Researcher: The target is NirD, the small subunit of nitrite reductase from Aliikangiella coralliicola, and the binder is an antibody Fv. How does the starting design sit?

Target sequence: MPSENLWTDICDIQDIPPNTGVCAQLNNQQIAIFYLHPEKKLKSIDNFDPIAKASVLSRGIVAEIDGKRVVASPLYKQHFCLDSGRCLQDDEIQVATYQVRMKDNKVQALVIEEEQ

Starting design: VH: QVQLVQSGAEVKKTGSSVKVSCKASGYTFNNLIIHWVRQAPGQALEWMGHFDIFEDTTKYNDKFKGRVTLTVDRSMSTAYMELSSLRSEDTAMYYCKTGFGLDAYWGQGTMVTVSS VL: DIVMTQSPDSLAVSLGERATINCKSSQSILLPGLDKYSLTWYQQKPGQPPKLLIYWASYRQSGVPDRFSGSGSGTDFTLTISSLQAEDVAVYYCQNERNGVLTFGQGTKVEIK

Modelled complex:
Amino acid sequence: MPSENLWTDICDIQDIPPNTGVCAQLNNQQIAIFYLHPEKKLKSIDNFDPIAKASVLSRGIVAEIDGKRVVASPLYKQHFCLDSGRCLQDDEIQVATYQVRMKDNKVQALVIEEEQ
Amino acid sequence: QVQLVQSGAEVKKTGSSVKVSCKASGYTFNNLIIHWVRQAPGQALEWMGHFDIFEDTTKYNDKFKGRVTLTVDRSMSTAYMELSSLRSEDTAMYYCKTGFGLDAYWGQGTMVTVSS
Amino acid sequence: DIVMTQSPDSLAVSLGERATINCKSSQSILLPGLDKYSLTWYQQKPGQPPKLLIYWASYRQSGVPDRFSGSGSGTDFTLTISSLQAEDVAVYYCQNERNGVLTFGQGTKVEIK
Repeated sequence: MPSENLWTDICDIQDIPPNTGVCAQLNNQQIAIFYLHPEKKLKSIDNFDPIAKASVLSRGIVAEIDGKRVVASPLYKQHFCLDSGRCLQDDEIQVATYQVRMKDNKVQALVIEEEQ
Repeated sequence: QVQLVQSGAEVKKTGSSVKVSCKASGYTFNNLIIHWVRQAPGQALEWMGHFDIFEDTTKYNDKFKGRVTLTVDRSMSTAYMELSSLRSEDTAMYYCKTGFGLDAYWGQGTMVTVSS
Repeated sequence: DIVMTQSPDSLAVSLGERATINCKSSQSILLPGLDKYSLTWYQQKPGQPPKLLIYWASYRQSGVPDRFSGSGSGTDFTLTISSLQAEDVAVYYCQNERNGVLTFGQGTKVEIK
């Protein structure tokens, strides 16, 4: 099974206000992309909050807790680490992370095609 | 779907060591926490320790401290549990497990039989 | 360290009747900053790894029959099987997770009477 990695354009970087998130469709998955300041880094996780059972994480509040950059779910306030996808309150709960980058003023996400 | 596949059954003599492998697939290996849990025949589940692959840290159940060593091979997406100075009471099914989303994923188990 | 204590150690229940399994923690297992408890229920059949039934004390996992329910708060928790079926014969474990440490109850064997 060949794996082909494709960087897909999502939006202009100017479309993401500092320390906020946007949602985007990536194949059959809705992802959340955050533009962290002051470090000017992009991070991405699933938009689906498995605890709340709703695609809401892009609307969450970005924060820092114990040296980790996190997003607080808007519905139940649990924190997901933007680097690991792990729920800080229960590390047996995780969401997927995605590779994202900035290139030529575009936000891009990496698509990895894998056999299920 | 996260999948954990463990190495085959082992028969060992008292005083020797055993090393059980757990190959993970279906999610980014470096974001996982891999727990090791054993179960002697007819007995309860017993937590041995974990390897937090993202933080590159370990925790051990004090009962096993000094005899259990947890390692990973990131290039092979494989976690290892080594139990030294084997005793007959170490005869058990050994499981690796991890969480993702709201699910718990368990390996199929590795039977380790320790005889004199 | 948190100790998880189940009762009874075994119980026999007639088909179609209610089975009740209790789990008690030695201290509060409330998740920090949430109104939820770190209490998982597993079902284990011979020769198989445990299967997750209930997480956070009362949330049924996808694909788990409605006859399974979890309840409780503080330190006292209950797994209920409202109408026992033959396929429910198993050992049931409660589990707590705290700071990456897993603690299991000793298990409760459920049999058909």

Modeller: All structures and binding effects here come from computation, not measurement. HC and LC mark the binder's heavy and light chains, each numbered sequentially; other residues are the target's. The Fv sits mainly on loops. Its third HC loop lies along Ile93 to Ala96, HC Asp52 pairs with Arg86, and both chains meet the acidic stretch of Asp90, Asp91 and Glu92.

Researcher: The first candidate combines HC Leu32→Phe and HC Gly99→Ser. The leucine grazes Arg86 and Gln94, the glycine Glu92 and Gln94. What happens?

Modeller: It is predicted to bind more tightly and becomes the running best. HC Ser99 rests against Glu92, while HC Phe32 remains peripheral. Better packing may outweigh the loss of HC Glu55's salt bridge to Lys68, but neither change can be credited alone.

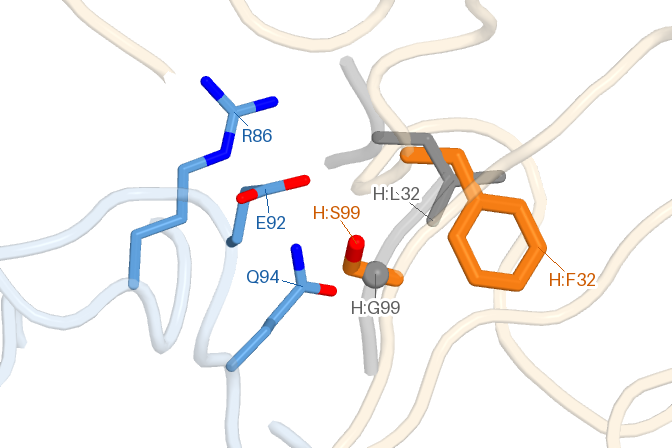
HC Leu32→Phe and HC Gly99→Ser near Arg86, Glu92 and Gln94, with old side chains gray, new ones orange and target residues blue. Only one of the repeated predictions is pictured each time, with dashes for its possible hydrogen bonds; the text follows the consensus of the predictions, so the two can differ.

Researcher: What about LC Glu97→Ser? The glutamate touches Glu92 and lies near Asp90 and Asp91.

Modeller: Predicted binding is tighter, so the serine is carried forward. It still touches Glu92, which gains a hydrogen bond from HC Ser99 and loses one from LC Gln95. Removing a negative charge beside three acidic residues probably relieves repulsion.

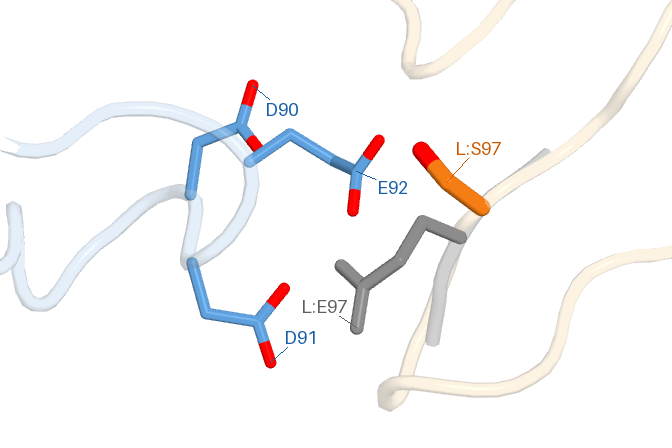
LC Glu97→Ser beside Asp90, Asp91 and Glu92.

Researcher: And HC Asp52→Gln with LC Ser97→Thr? The aspartate forms a salt bridge with Arg86, and the serine lies against Glu92.

Modeller: This pair is predicted to bind more weakly than the running best and is dropped. LC Thr97 hydrogen-bonds to Glu92, but HC Gln52 finds no lasting partner. Losing the charge pair is the likelier cause, even though HC Glu55 takes over at Arg86.

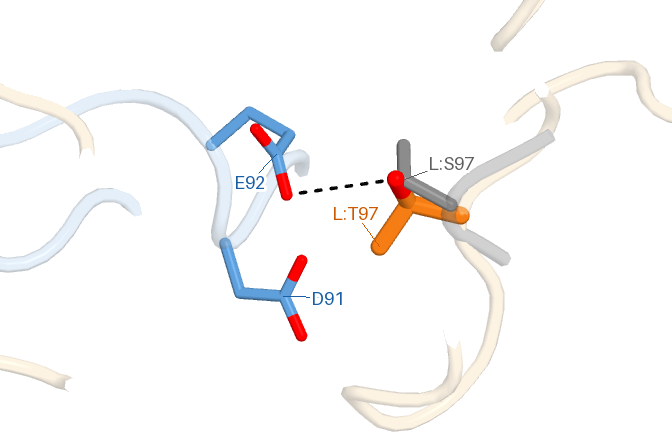
LC Ser97→Thr beside Asp91 and Glu92.

Researcher: Take HC Phe100→Gln and HC Gly101→Pro. The ring covers Gln94, Val95 and Ala96, and the glycine shares a backbone hydrogen bond with Gln94.

Modeller: The candidate is predicted to bind far more weakly, so neither stays. The pose shifts: HC Gln100 makes backbone bonds with Glu92 through Gln94, HC Pro101 meets Pro50 and Ile93, and HC Tyr27 loses its hydrogen bonds. Removing the ring while stiffening the loop plausibly unseats it.

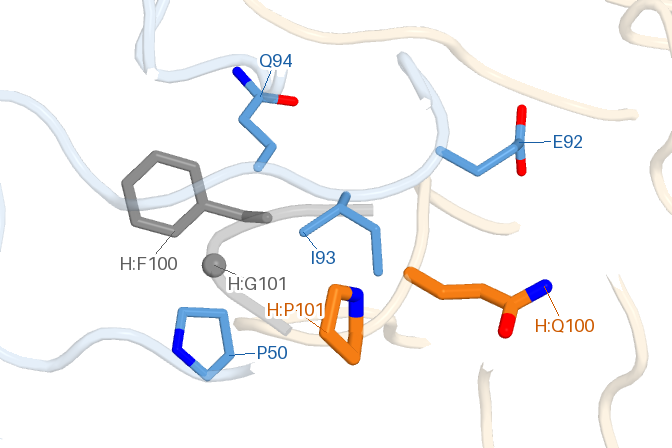
HC Phe100→Gln and HC Gly101→Pro near Pro50, Glu92, Ile93 and Gln94, with the old binder laid onto the new pose.

Researcher: How do HC Tyr27→Arg and LC Tyr55→Arg fare? The HC tyrosine touches Ala96 and hydrogen-bonds to the backbone of Val95 and Thr97; the LC one, in the framework, has no stable contact.

Modeller: Together they are predicted to bind more tightly, giving a new running best. HC Arg27 only brushes Ala96 and Ile112, but LC Arg55 packs against Ile93, and LC Tyr59 now touches and hydrogen-bonds to Lys53. Those LC contacts may explain the gain, as may added positive charge facing an acidic target.

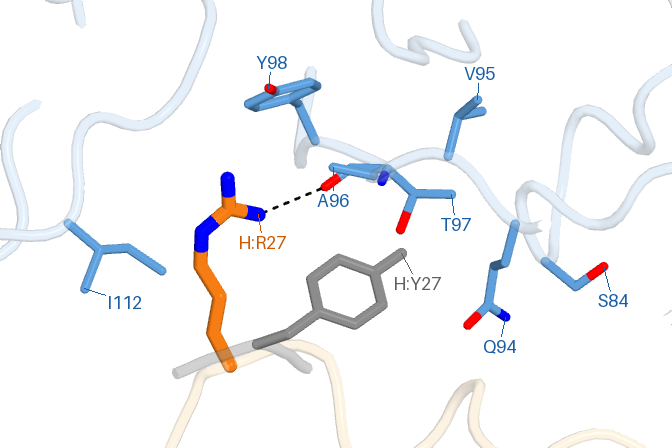
HC Tyr27→Arg among Ser84, Gln94 to Tyr98, and Ile112.

Researcher: Then HC Arg27→His with HC Gly101→Gln, altering that light touch on Ala96 and Ile112 and the residue bonded to Gln94's backbone?

Modeller: Predicted binding is about the same, and the running best stands. HC His27 skims Ala96, while HC Gln101 keeps the backbone bond, which needs no particular side chain. Arginine seems inessential at HC position 27.

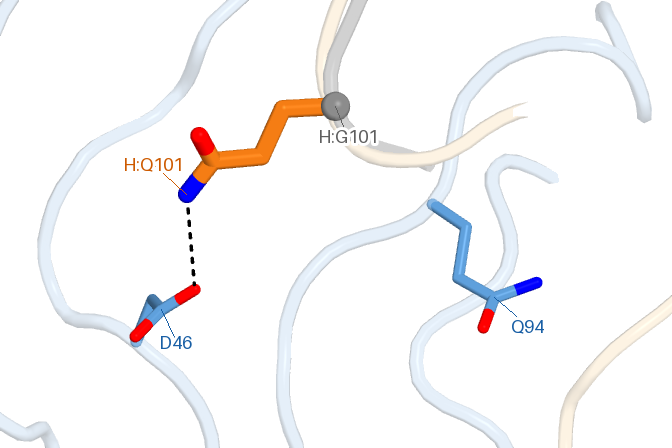
HC Gly101→Gln with Asp46 and Gln94.

Researcher: What does LC Gly33→Asp do? The glycine is at the fringe of Lys77 and Gln89.

Modeller: It is predicted to bind about as tightly and is not kept. The aspartate stays just as marginal, forming no salt bridge with Lys77.

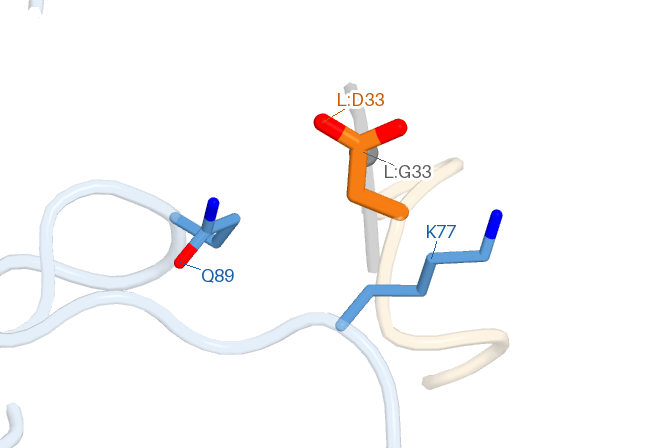
LC Gly33→Asp near Lys77 and Gln89.

Researcher: Suppose that glycine changes instead by LC Gly33→Glu, alongside LC Asp35→Asn, where the aspartate grazes Tyr76.

Modeller: The prediction hardly moves, so the running best holds. The longer glutamate reaches Gln89 and hydrogen-bonds to it, while LC Asn35 has no steady partner. A bond at this edge may gain little over bonding to water.

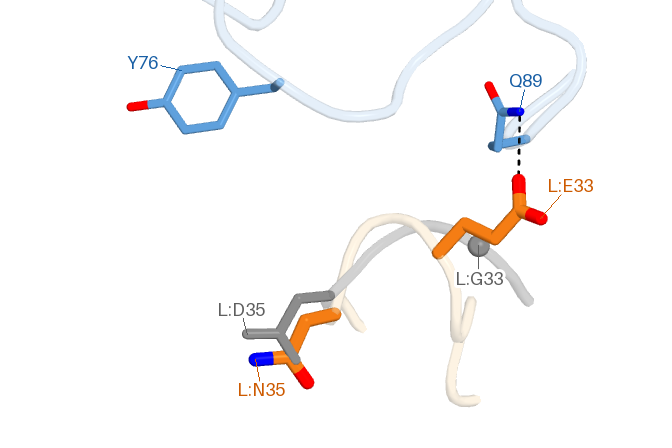
LC Gly33→Glu and LC Asp35→Asn near Tyr76 and Gln89.

Researcher: Consider HC Phe54→Asn with HC Gly101→Tyr. The phenylalanine rests on Asp83 and Ser84, and the glycine has its backbone bond to Gln94.

Modeller: This candidate is predicted to bind no more tightly or weakly, and is set aside. HC Tyr101 keeps that bond, packs against Asp46, Pro50, Val95 and Ala96, and hydrogen-bonds to Asp46 and Ala96's backbone. HC Asn54 touches only Ser84. A gain and a loss may cancel, or both may matter little.

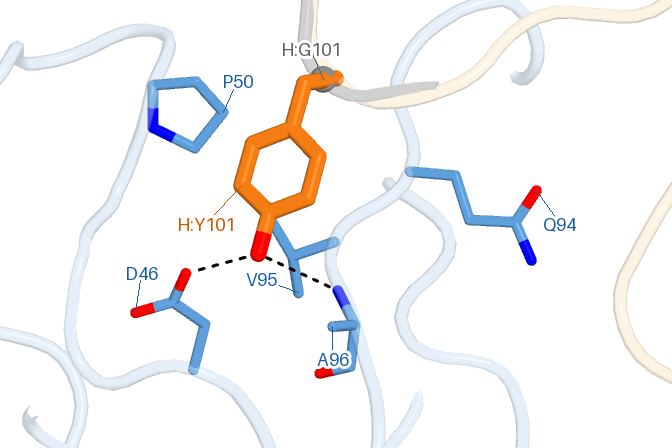
HC Gly101→Tyr among Asp46, Pro50, Gln94, Val95 and Ala96.

Researcher: What of HC Phe100→Trp with HC Gly101→Pro, replacing the ring over Gln94 to Ala96 and the glycine bonded to Gln94?

Modeller: Weaker binding is predicted, and both are discarded. The proline retains the backbone bond, but the tryptophan misses Val95, and HC Asn31 loses contacts with Ser84, Gln94 and Thr97. The larger ring, the rigid proline or both may disturb the fit.

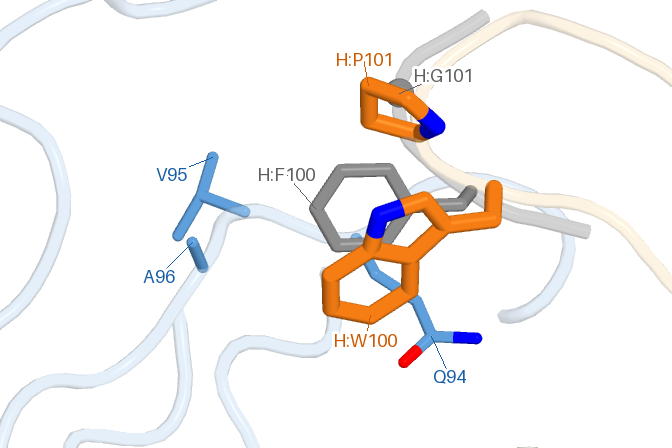
HC Phe100→Trp and HC Gly101→Pro beside Gln94, Val95 and Ala96.

Researcher: And HC Leu102→Ile, where the leucine nestles against Pro50 and Ile93?

Modeller: Predicted binding is essentially unchanged, so leucine stays. Isoleucine touches the same residues, suggesting that this hydrophobic patch accepts either shape.

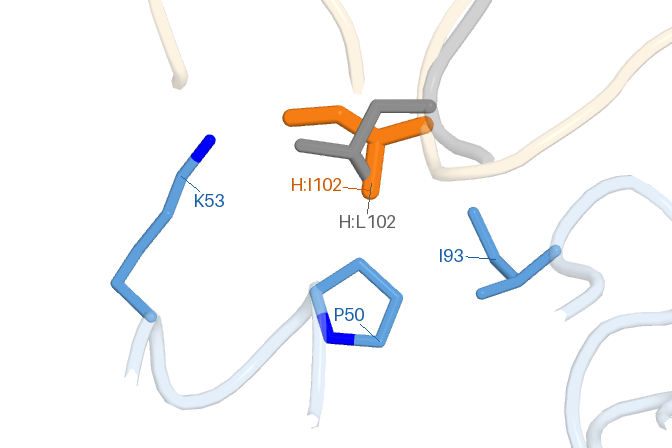
HC Leu102→Ile near Pro50, Lys53 and Ile93.

Researcher: HC Ser99 touches and hydrogen-bonds to Glu92. What comes of reverting it with HC Ser99→Gly?

Modeller: The reversion is predicted to bind about equally well, and the running best keeps serine. Glycine only skims Glu92 and Gln94, so the hydrogen bond appears dispensable. That hints that HC Phe32 mattered more in the first candidate, although the surrounding sequence now differs.

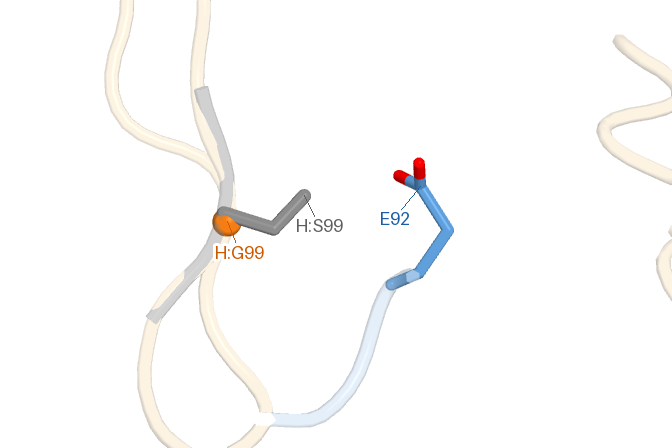
HC Ser99→Gly beside Glu92.

Researcher: How about HC Phe100→Ile alone, again replacing the ring on Gln94, Val95 and Ala96?

Modeller: It is predicted to bind more weakly, and phenylalanine stays. Isoleucine scarcely reaches Gln94, and the contacts of HC Glu55 with Lys68 and HC Leu102 with Ile93 disappear. Hydrophobicity alone seems insufficient; this stretch apparently suits a flat ring of phenylalanine's size.

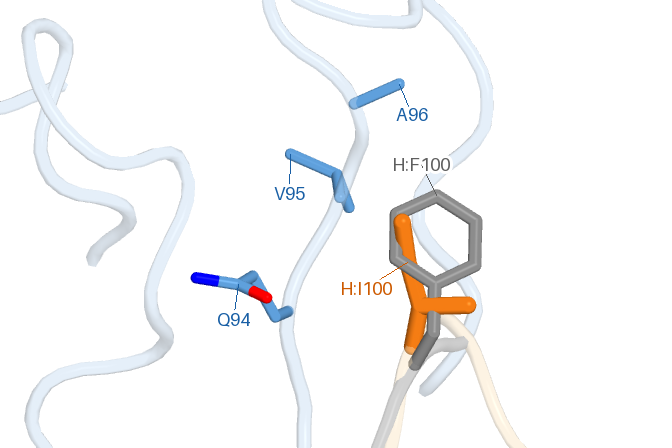
HC Phe100→Ile beside Gln94, Val95 and Ala96.

Researcher: And LC Leu34→Pro with LC Asp35→Asn? The leucine lies against Tyr76, Gln78 and Gln89, and the aspartate brushes Tyr76.

Modeller: The pair is predicted to bind more weakly and is not adopted. Proline touches Ile51 and Gln89 but leaves Tyr76 and Gln78, the asparagine has no firm contact, and LC Tyr59 loses its hydrogen bond to Lys53. Since LC Asn35 was tolerated earlier, the short, rigid proline is the likelier cause.

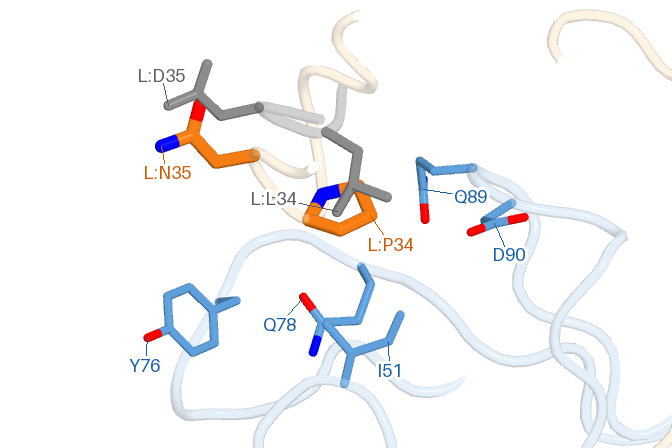
LC Leu34→Pro and LC Asp35→Asn near Ile51, Tyr76, Gln78, Gln89 and Asp90.

Researcher: Which design comes out best overall?

Modeller: The fifth candidate, carrying HC Tyr27→Arg, HC Leu32→Phe, HC Gly99→Ser, LC Tyr55→Arg and LC Glu97→Ser. It is predicted to bind far more tightly than the start, with a confidently modelled interface.

Final design: VH: QVQLVQSGAEVKKTGSSVKVSCKASGRTFNNFIIHWVRQAPGQALEWMGHFDIFEDTTKYNDKFKGRVTLTVDRSMSTAYMELSSLRSEDTAMYYCKTSFGLDAYWGQGTMVTVSS VL: DIVMTQSPDSLAVSLGERATINCKSSQSILLPGLDKYSLTWYQQKPGQPPKLLIRWASYRQSGVPDRFSGSGSGTDFTLTISSLQAEDVAVYYCQNSRNGVLTFGQGTKVEIK

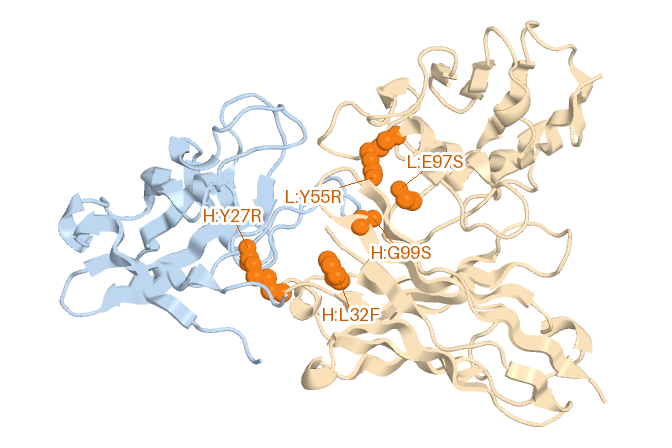
The whole final complex, with the target pale blue, the binder pale orange and side chains that differ from the start as orange spheres.

Researcher: So what does this target want from a binder?

Modeller: The predictions favor phenylalanine at HC 100 over Gln94 to Ala96, a backbone bond from HC 101 to Gln94, and leucine or isoleucine at HC 102 against Pro50 and Ile93. Near Asp90 to Glu92 they favor a small neutral residue at LC 97, with HC Lys97 pairing with Glu92 throughout the best design's changes. Less certainly, because they were changed in pairs, they favor HC Asp52 facing Arg86, HC Phe32, LC Leu34 against Tyr76 and Gln78, and LC Arg55 on Ile93. They argue against negative charge at LC 97, replacing HC Phe100, and probably proline at HC 101 or LC 34. Extra hydrogen bonds alone bring little predicted benefit.